The target is a DUF3127 domain-containing protein from Rikenellaceae.

Target sequence: MEFEGIVYKVLPVVKGTSQRGEWVKQEVVFELPGEFNRKLCVGFWGDKAQDAGNLKPGEKVSVSINLESREYNGRWYTEARAWRLTRQAAQPAAAPMPDMPPFAEEEPYANDPADDLPF

Starting minibinder: SLRLRRALERERAENQRIMDNLRDQIRRREAGEEPPADAQSIEELKILLEIATKYQRQLSRAIAAA

In silico complex, binder last:
């Protein structure tokens, strides 16, 4: 799923080590379009942390997120994790024809009619 | 195609579960449950529910068109 937002604040990068090796997380707070200054914090991990670290406050972006539920002490929590970022700065780059990220298994309607085959 | 419709229906069902979980978390916070320190705020959960609801409408339209 995706949203449009304006970069409000790029938080300090966080690094650590897990059983699977080193990790890096960049959190970014976005301001959402609408009548209020509503804010959403989104985590960018690994390669996406580097891209997110280059964001500047005031940049308009489209962010694709997955919601991940985690159990802690018998309770469930939701975390928004970004998997795609598209900049729409004041001098917007030409946006390519976007893929269909939420069903990344297939490109359902931007491609060859052969995509109707069973695969 | 049939494959596309099935994929969209699976995605809509998964997104419905996400929405139901968000509603339950919001309800628990409104009832006074304290979250862990690193959890997203109740206002952020409401924003995420709005985004997921918009996505559900997009999926329903895509299924109807498939």
């Amino acid at each position: 799923m995706e949203f449009e937002g304006i970069v409000y604040k790029v938080l300090p990068v966080v690094k650590g080590t897990s059983q699977r090796g080193e990790w890096v997380k960049q959190e970014v707070v976005f301001e959402l379009p609408g009548e209020f200054n509503r804010k959403l914090c989104v985590g960018f991990w690994g390669d996406k942390a580097q891209d997110a670290g280059n964001l500047k406050p005031g940049e308009k972006v489209s962010v694709s997120i997955n919601l991940e539920s985690r159990e802690y002490n018998g309770r469930w929590y939701t975390e928004a994790r970004a998997w795609r970022l598209t900049r729409q700065a004041a001098q917007p780059a030409a946006a390519p024809m976007p893929d269909m990220p939420p069903f990344a298994e297939e490109e359902p309607y931007a491609n060859d009619p052969a995509d109707d085959l069973p695969f | 195609s049939l494959r596309l419709r099935r994929a969209l229906e699976r995605e809509r069902a998964e997104n419905q579960r996400i929405m139901d979980n968000l509603r339950d978390q919001i309800r628990r916070r409104e009832a006074g449950e304290e979250p862990p320190a690193d959890a997203q705020s109740i206002e952020e959960l409401k924003i995420l529910l709005e985004i997921a609801t918009k996505y559900q409408r997009q999926l329903s339209r895509a299924i109807a068109a498939a």

Every structure and binding effect described here is a computational prediction, not a measurement.

## Trial 1: Arg10, Leu48 and Leu59

True or false: changing the binder's Arg10 to Ile, Leu48 to Ala and Leu59 to Ile boosts affinity? False; predicted affinity falls sharply, and the starting design remains the incumbent.

No reliable binding arrangement emerges. Of the three, only Leu48 starts with steady contacts, against the target's Leu40, Leu67 and Ala80, so shrinking it is the likeliest culprit.

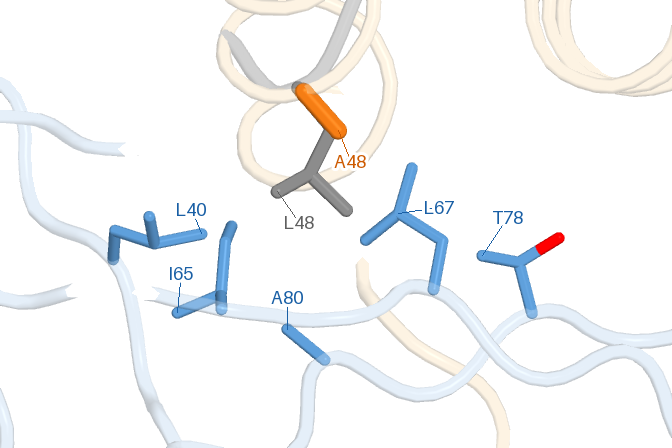
Leu48 to Ala on the earlier pose, with the old side chain gray, the new one orange, and target residues including Leu40, Leu67 and Ala80 blue. These views use one predicted model apiece and draw its polar contacts as dashes; some don't hold up in repeat predictions, and the text doesn't count them.

## Trial 2: Arg3, Leu22 and Pro36

Can we change Arg3 to Lys, Leu22 to Asn and Pro36 to Asp without losing binding? No, predicted binding drops steeply.

Leu22 and Pro36 originally rest on the target's Thr78 and Tyr77, respectively, while Arg3 only grazes the target. Making two packing residues polar may explain why the variant finds no convincing fit.

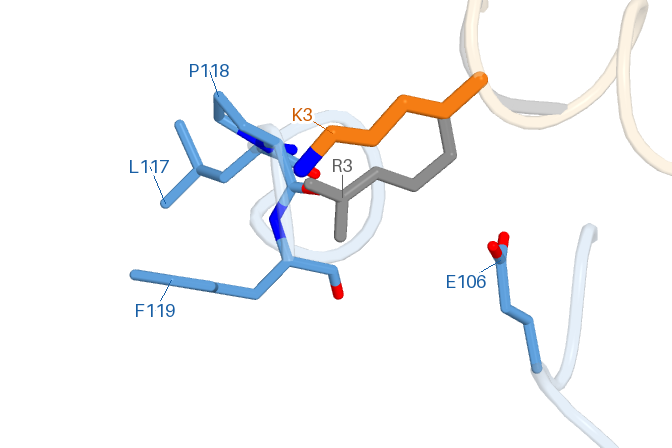
Arg3 to Lys on the earlier pose, with target Glu106 and Leu117.

## Trial 3: Gln40

Does changing the binder's Gln40 to Leu gain or lose affinity? It gains predicted affinity and becomes the incumbent.

This loop residue trades hydrogen bonds to the backbone of target Cys41 and Ala80 for packing against target Thr78. Elsewhere, binder Leu8 and Pro36 pick up target Met100 and Tyr72. The added packing seems to outweigh the lost bonds.

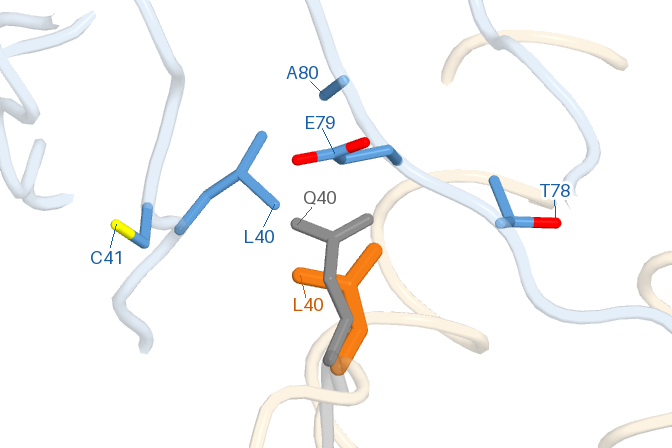
Gln40 to Leu beside target Cys41, Thr78 and Ala80.

## Trial 4: Glu11, Arg28 and Gln58

Is Glu11 to Asp, with Arg28 to Glu and Gln58 to Lys, an improvement? No, it is a big predicted step backward.

The binder shifts, and its positions 11 and 58 let go of target Met100 and Pro98. Reversing Arg28's charge might seem attractive beside the target's positive Arg75, but Glu28 makes no lasting contact.

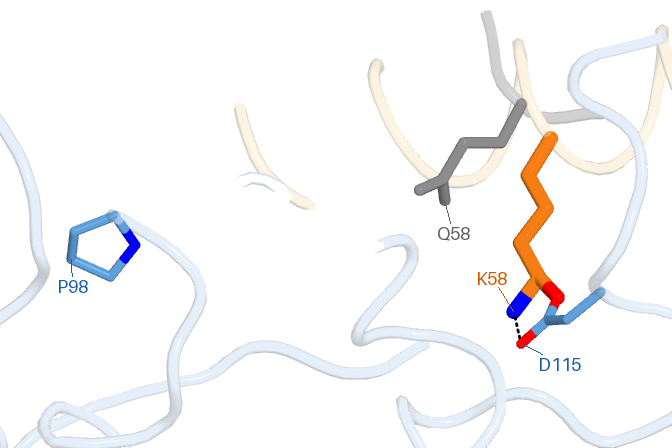
Gln58 to Lys with target Pro98 and Asp115.

## Trial 5: Leu22

What does Leu22 to Ile do to complex formation? It is predicted to make little difference, so the incumbent stays.

Both side chains lean on target Thr78, as suits two hydrophobic residues of equal size, although the binder's Leu40 loses its own contact there.

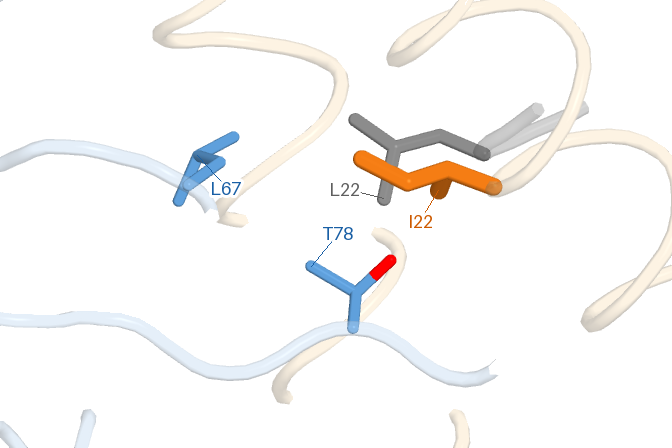
Leu22 to Ile beside target Leu67 and Thr78.

## Trial 6: Asn21, Gln25 and Leu40

Does a binder with Asn21 to Tyr, Gln25 to Asn and Leu40 to His match, exceed or fall short of the incumbent? Its predicted binding falls far short.

Hydrogen bonds from Asn21 to target Ser69 and from Gln25 to target Thr78 disappear, and all three replacements merely brush the surface. Such bonds need precise reach, which the bulkier Tyr and shorter Asn may lack.

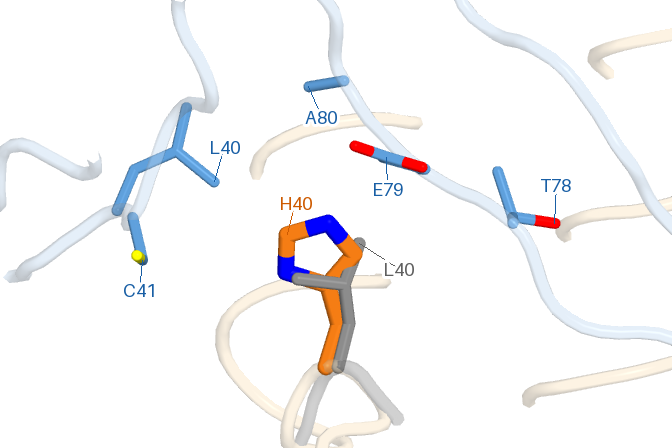
Binder Leu40 to His near target Cys41, Thr78 and Glu79.

## Trial 7: Pro36, Ile47 and Gln58

True or false: Pro36 to Val, Ile47 to Thr and Gln58 to Ile raise affinity? False; computed affinity plunges, with no dependable placement on the target.

All three original residues provide packing: Pro36 against target Tyr72 and Tyr77, Ile47 against target Leu32 and Arg38, and Gln58 against target Pro98. The smaller, more polar Thr may cover its patch poorly, but the blame cannot be separated.

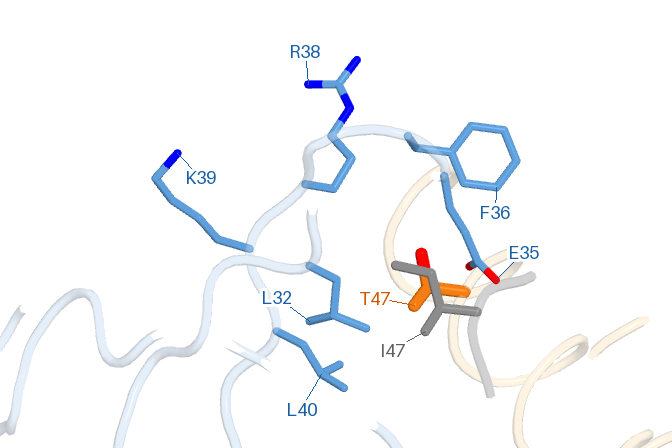
Ile47 to Thr with target Leu32, Arg38 and Leu40.

## Trial 8: Leu4, Glu33 and Tyr55

Is it safe to order a variant with Leu4 to Gln, Glu33 to Val and Tyr55 to Phe? No, binding is expected to weaken greatly.

Val cannot keep Glu33's salt bridge to target Arg75. Phe55 still meets target Met1 but, lacking a hydroxyl, no longer bonds to the backbone of target Asp99. Position 4 also leaves target Met97, and the binder shifts.

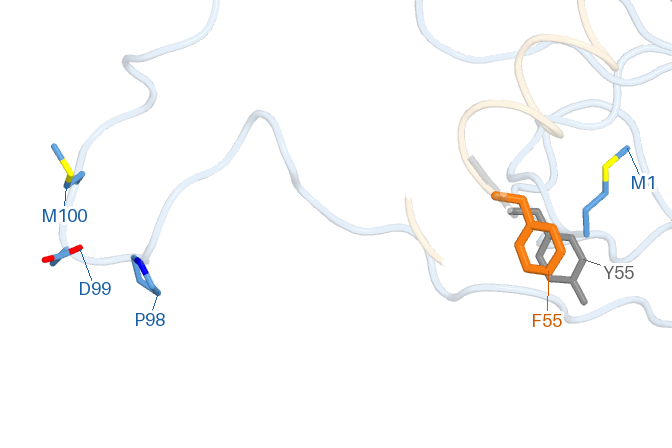
Tyr55 to Phe with target Met1, Pro98 and Asp99.

## Trial 9: Arg3, Arg10 and Leu48

Would Arg3 to Gln, Arg10 to Lys and Leu48 to Gly gain or lose affinity? They lose a great deal of predicted affinity, leaving the bound structure uncertain.

In the incumbent, Arg3 lies against target Tyr109 and Arg10 pairs with target Glu106. Both could matter, but Gly48 is a strong suspect: it removes the side chain covering target Leu40 and Leu67, and glycine tends to loosen helices.

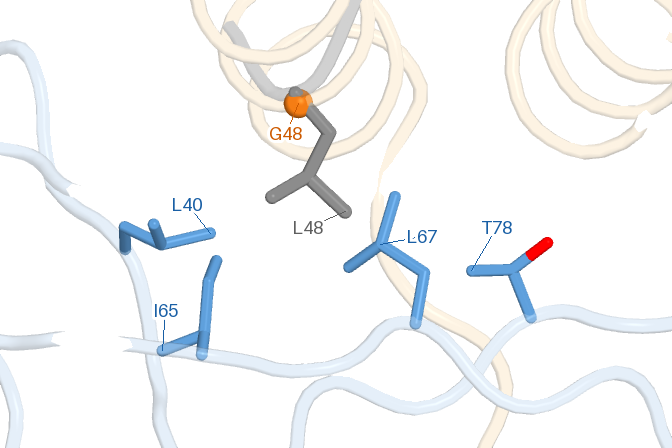
Leu48 to Gly on the earlier pose, with target Leu40 and Leu67.

## Trial 10: Leu8, Glu11 and Ile51

Do Leu8 to Phe, Glu11 to Pro and Ile51 to Glu improve on the incumbent? No, modelled binding is far worse, and no clear pose emerges.

Leu8 and Glu11 originally touch target Met100, while Ile51 sits against the target's hydrophobic Met1 and Phe3. Placing a charge there is probably costly, as is putting proline inside the first helix.

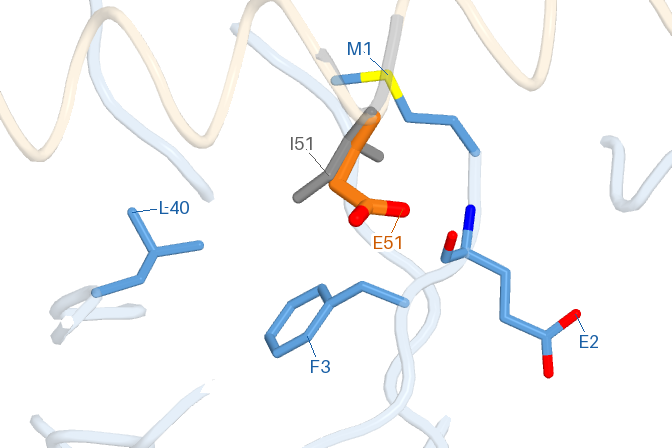
Ile51 to Glu on the earlier pose, with target Met1 and Phe3.

## Trial 11: Leu22, Gln25 and Asp38

How do Leu22 to Ile, Gln25 to Glu and Asp38 to Gly affect complex formation? They are predicted to favor it, and all three enter the incumbent.

Glu25 keeps glutamine's contacts with target Tyr77 and Thr78 and adds a hydrogen bond to the latter's backbone. Binder Glu33 also gains one to target Tyr77. Since Ile22 is neutral alone and position 38 has no steady contact, Glu25 is a plausible contributor, though Gly38 could help the loop settle.

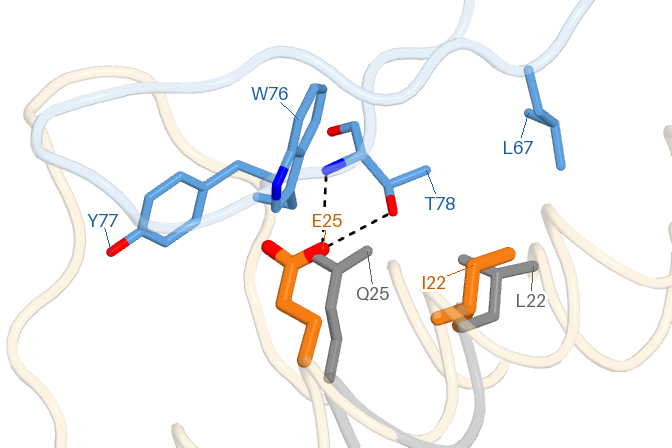
Gln25 to Glu and Leu22 to Ile beside target Tyr77 and Thr78.

## Trial 12: Glu25

Does Glu25 to Tyr retain, exceed or fall short of the incumbent's binding? It is predicted to fall far short.

Tyr still rests against target Tyr77, but both hydrogen bonds to target Thr78 vanish, as does binder Glu33's bond to Tyr77. This lone change suggests that packing cannot replace the polar network here.

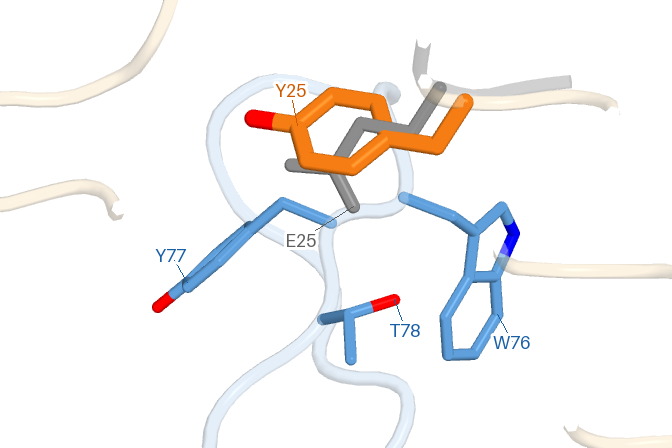
Glu25 to Tyr with target Trp76, Tyr77 and Thr78.

## Trial 13: Arg27, Glu44 and Ile51

True or false: Arg27 to Ala, Glu44 to Gln and Ile51 to Phe boost affinity? True, predicted affinity rises, and this variant becomes the incumbent.

Phe51 keeps the contacts with target Met1 and Phe3 and also reaches target Leu40 and Ile65. Gln44 preserves the backbone hydrogen bond to target Cys41, while position 27 stays off the interface. Fuller hydrophobic coverage is the likely benefit, though this trial does not isolate it.

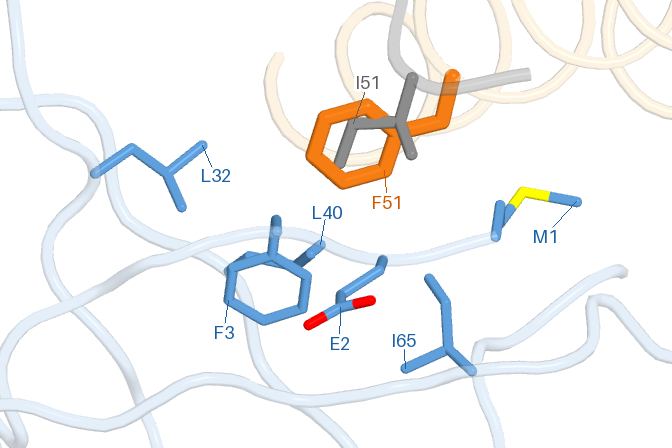
Ile51 to Phe among target Met1, Phe3, Leu40 and Ile65.

## Trial 14: Leu4

Can we order Leu4 to Glu without worrying about binding? Yes, predicted binding holds steady, though the change is not kept.

In this design neither residue engages the target consistently, which probably explains why a charge is tolerated.

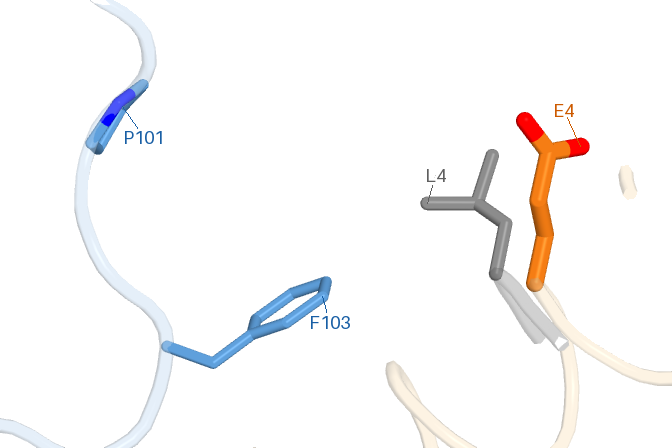
Leu4 to Glu with target Pro101 and Phe103.

## Trial 15: Gln58

Does Gln58 to Lys gain or lose affinity? Neither, by prediction, so the incumbent stands.

Gln only skims target Pro98, and Lys only skims target Pro113, Asp116 and Leu117. No salt bridge forms, so the new charge apparently offers little.

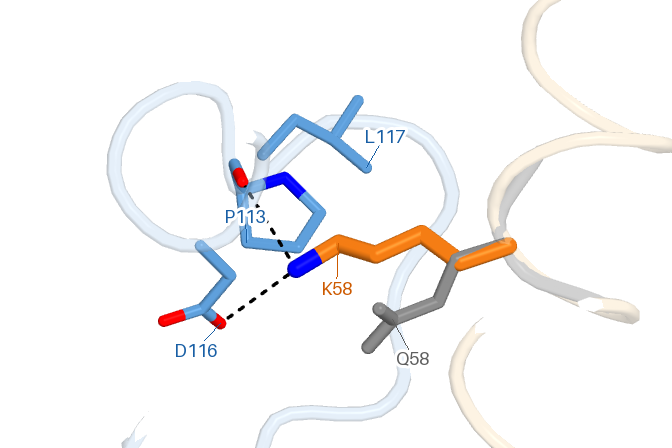
Gln58 to Lys near target Pro113, Asp116 and Leu117, with the old binder laid onto the new pose.

## Trial 16: Ile22, Pro36 and Gln44

Is Ile22 to Ala, with Pro36 to Trp and Gln44 to Val, an improvement? No, it is a major predicted setback, with no trustworthy pose.

Ala offers less to pack against target Thr78, Trp may crowd target Tyr72 and Tyr77, and Val's side chain cannot hydrogen bond to target Cys41. Any of these could contribute.

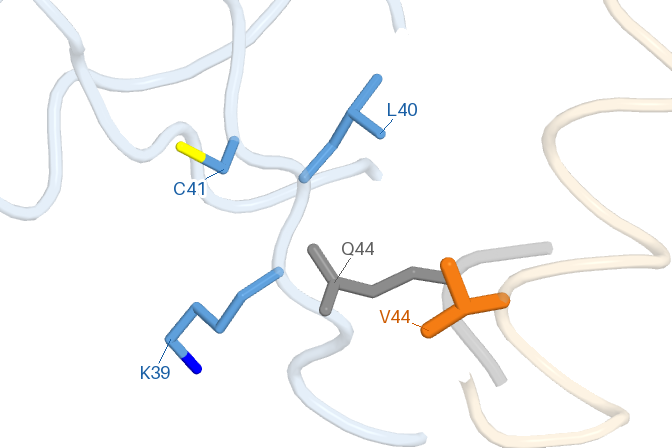
Gln44 to Val with target Lys39, Leu40 and Cys41.

## Trial 17: Ile22, Arg28 and Leu48

What happens to complex formation with Ile22 to Leu, Arg28 to Gln and Leu48 to Ala? It is predicted to be strongly disfavored.

The binder sits differently, with Leu22 on target Trp23 and Ala48 on target Trp45. Leu22 serves well in earlier designs, so suspicion falls on losing Leu48's packing or Arg28's hydrogen bond to the backbone of target Trp76.

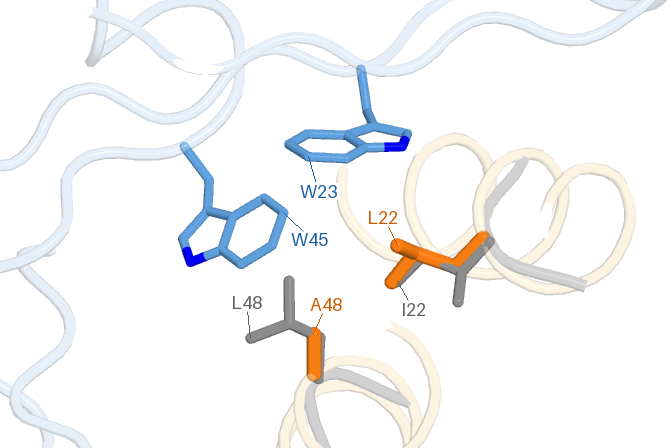
Leu48 to Ala and Ile22 to Leu near target Trp23 and Trp45, with the old binder laid onto the new pose.

## Trial 18: Leu48

Does Leu48 to Pro match, beat or trail the incumbent? Its computed binding trails far behind, with no settled fit.

Leu48 lies against target Leu40, Leu67 and Glu79. Proline probably both sacrifices that packing and distorts the second helix.

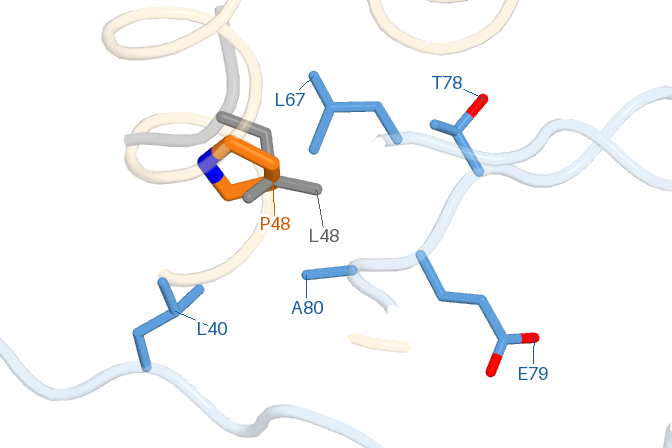
Leu48 to Pro on the earlier pose, with target Leu40, Leu67 and Glu79.

## Trial 19: Phe51

True or false: Phe51 to Met increases affinity? False; predicted affinity stays level, and Phe remains.

Met covers target Met1, Phe3 and Ile65, missing only target Leu40. This site seems to need hydrophobic reach more than an aromatic ring.

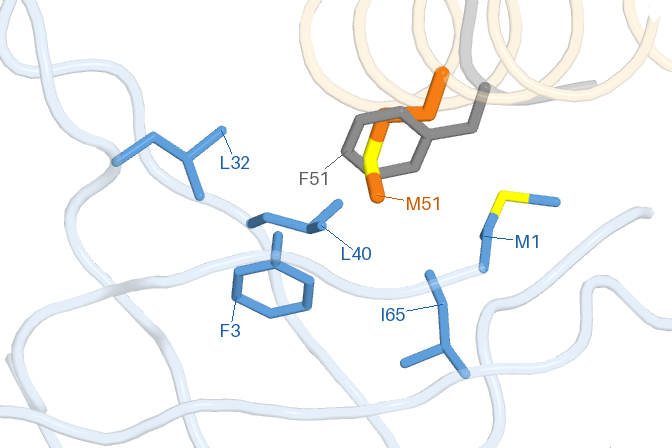
Phe51 to Met among target Met1, Phe3 and Ile65.

## What this target wants

The best design comes from trial 13, with far better predicted binding than the start. It carries Leu22 to Ile, Gln25 to Glu, Arg27 to Ala, Asp38 to Gly, Gln40 to Leu, Glu44 to Gln and Ile51 to Phe.

Final sequence: SLRLRRALERERAENQRIMDNIRDEIARREAGEEPPAGALSIEQLKILLEFATKYQRQLSRAIAAA

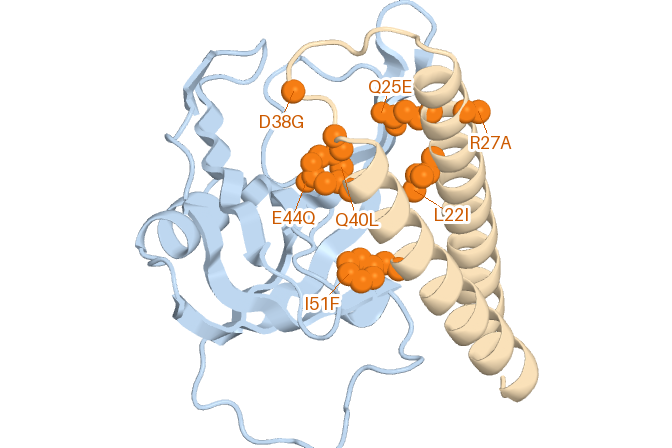
The final complex, with the target pale blue, the binder pale orange and changed side chains as orange spheres.

The predictions favor substantial hydrophobic side chains at binder positions 47, 48 and 51, covering the target's Met1, Phe3, Leu32, Leu40, Ile65 and Leu67. Either Phe or Met serves at 51. They also favor Leu or Ile at 22, Leu at 40, and Pro36 against the target's Tyr72 and Tyr77.

Around that packing, they favor polar groups with suitable reach: binder Asn21, Glu25 and Gln44 hydrogen bond to target Ser69, Thr78 and Cys41, while binder Glu33 and Glu50 form salt bridges with target Arg75 and Arg38.

The clearest things to avoid in the binder are Tyr at 25 and Pro at 48. Shrinking 48, charging 51, making 22 or 47 polar and replacing Pro36 also look unfavorable, though those warnings come only from combined changes.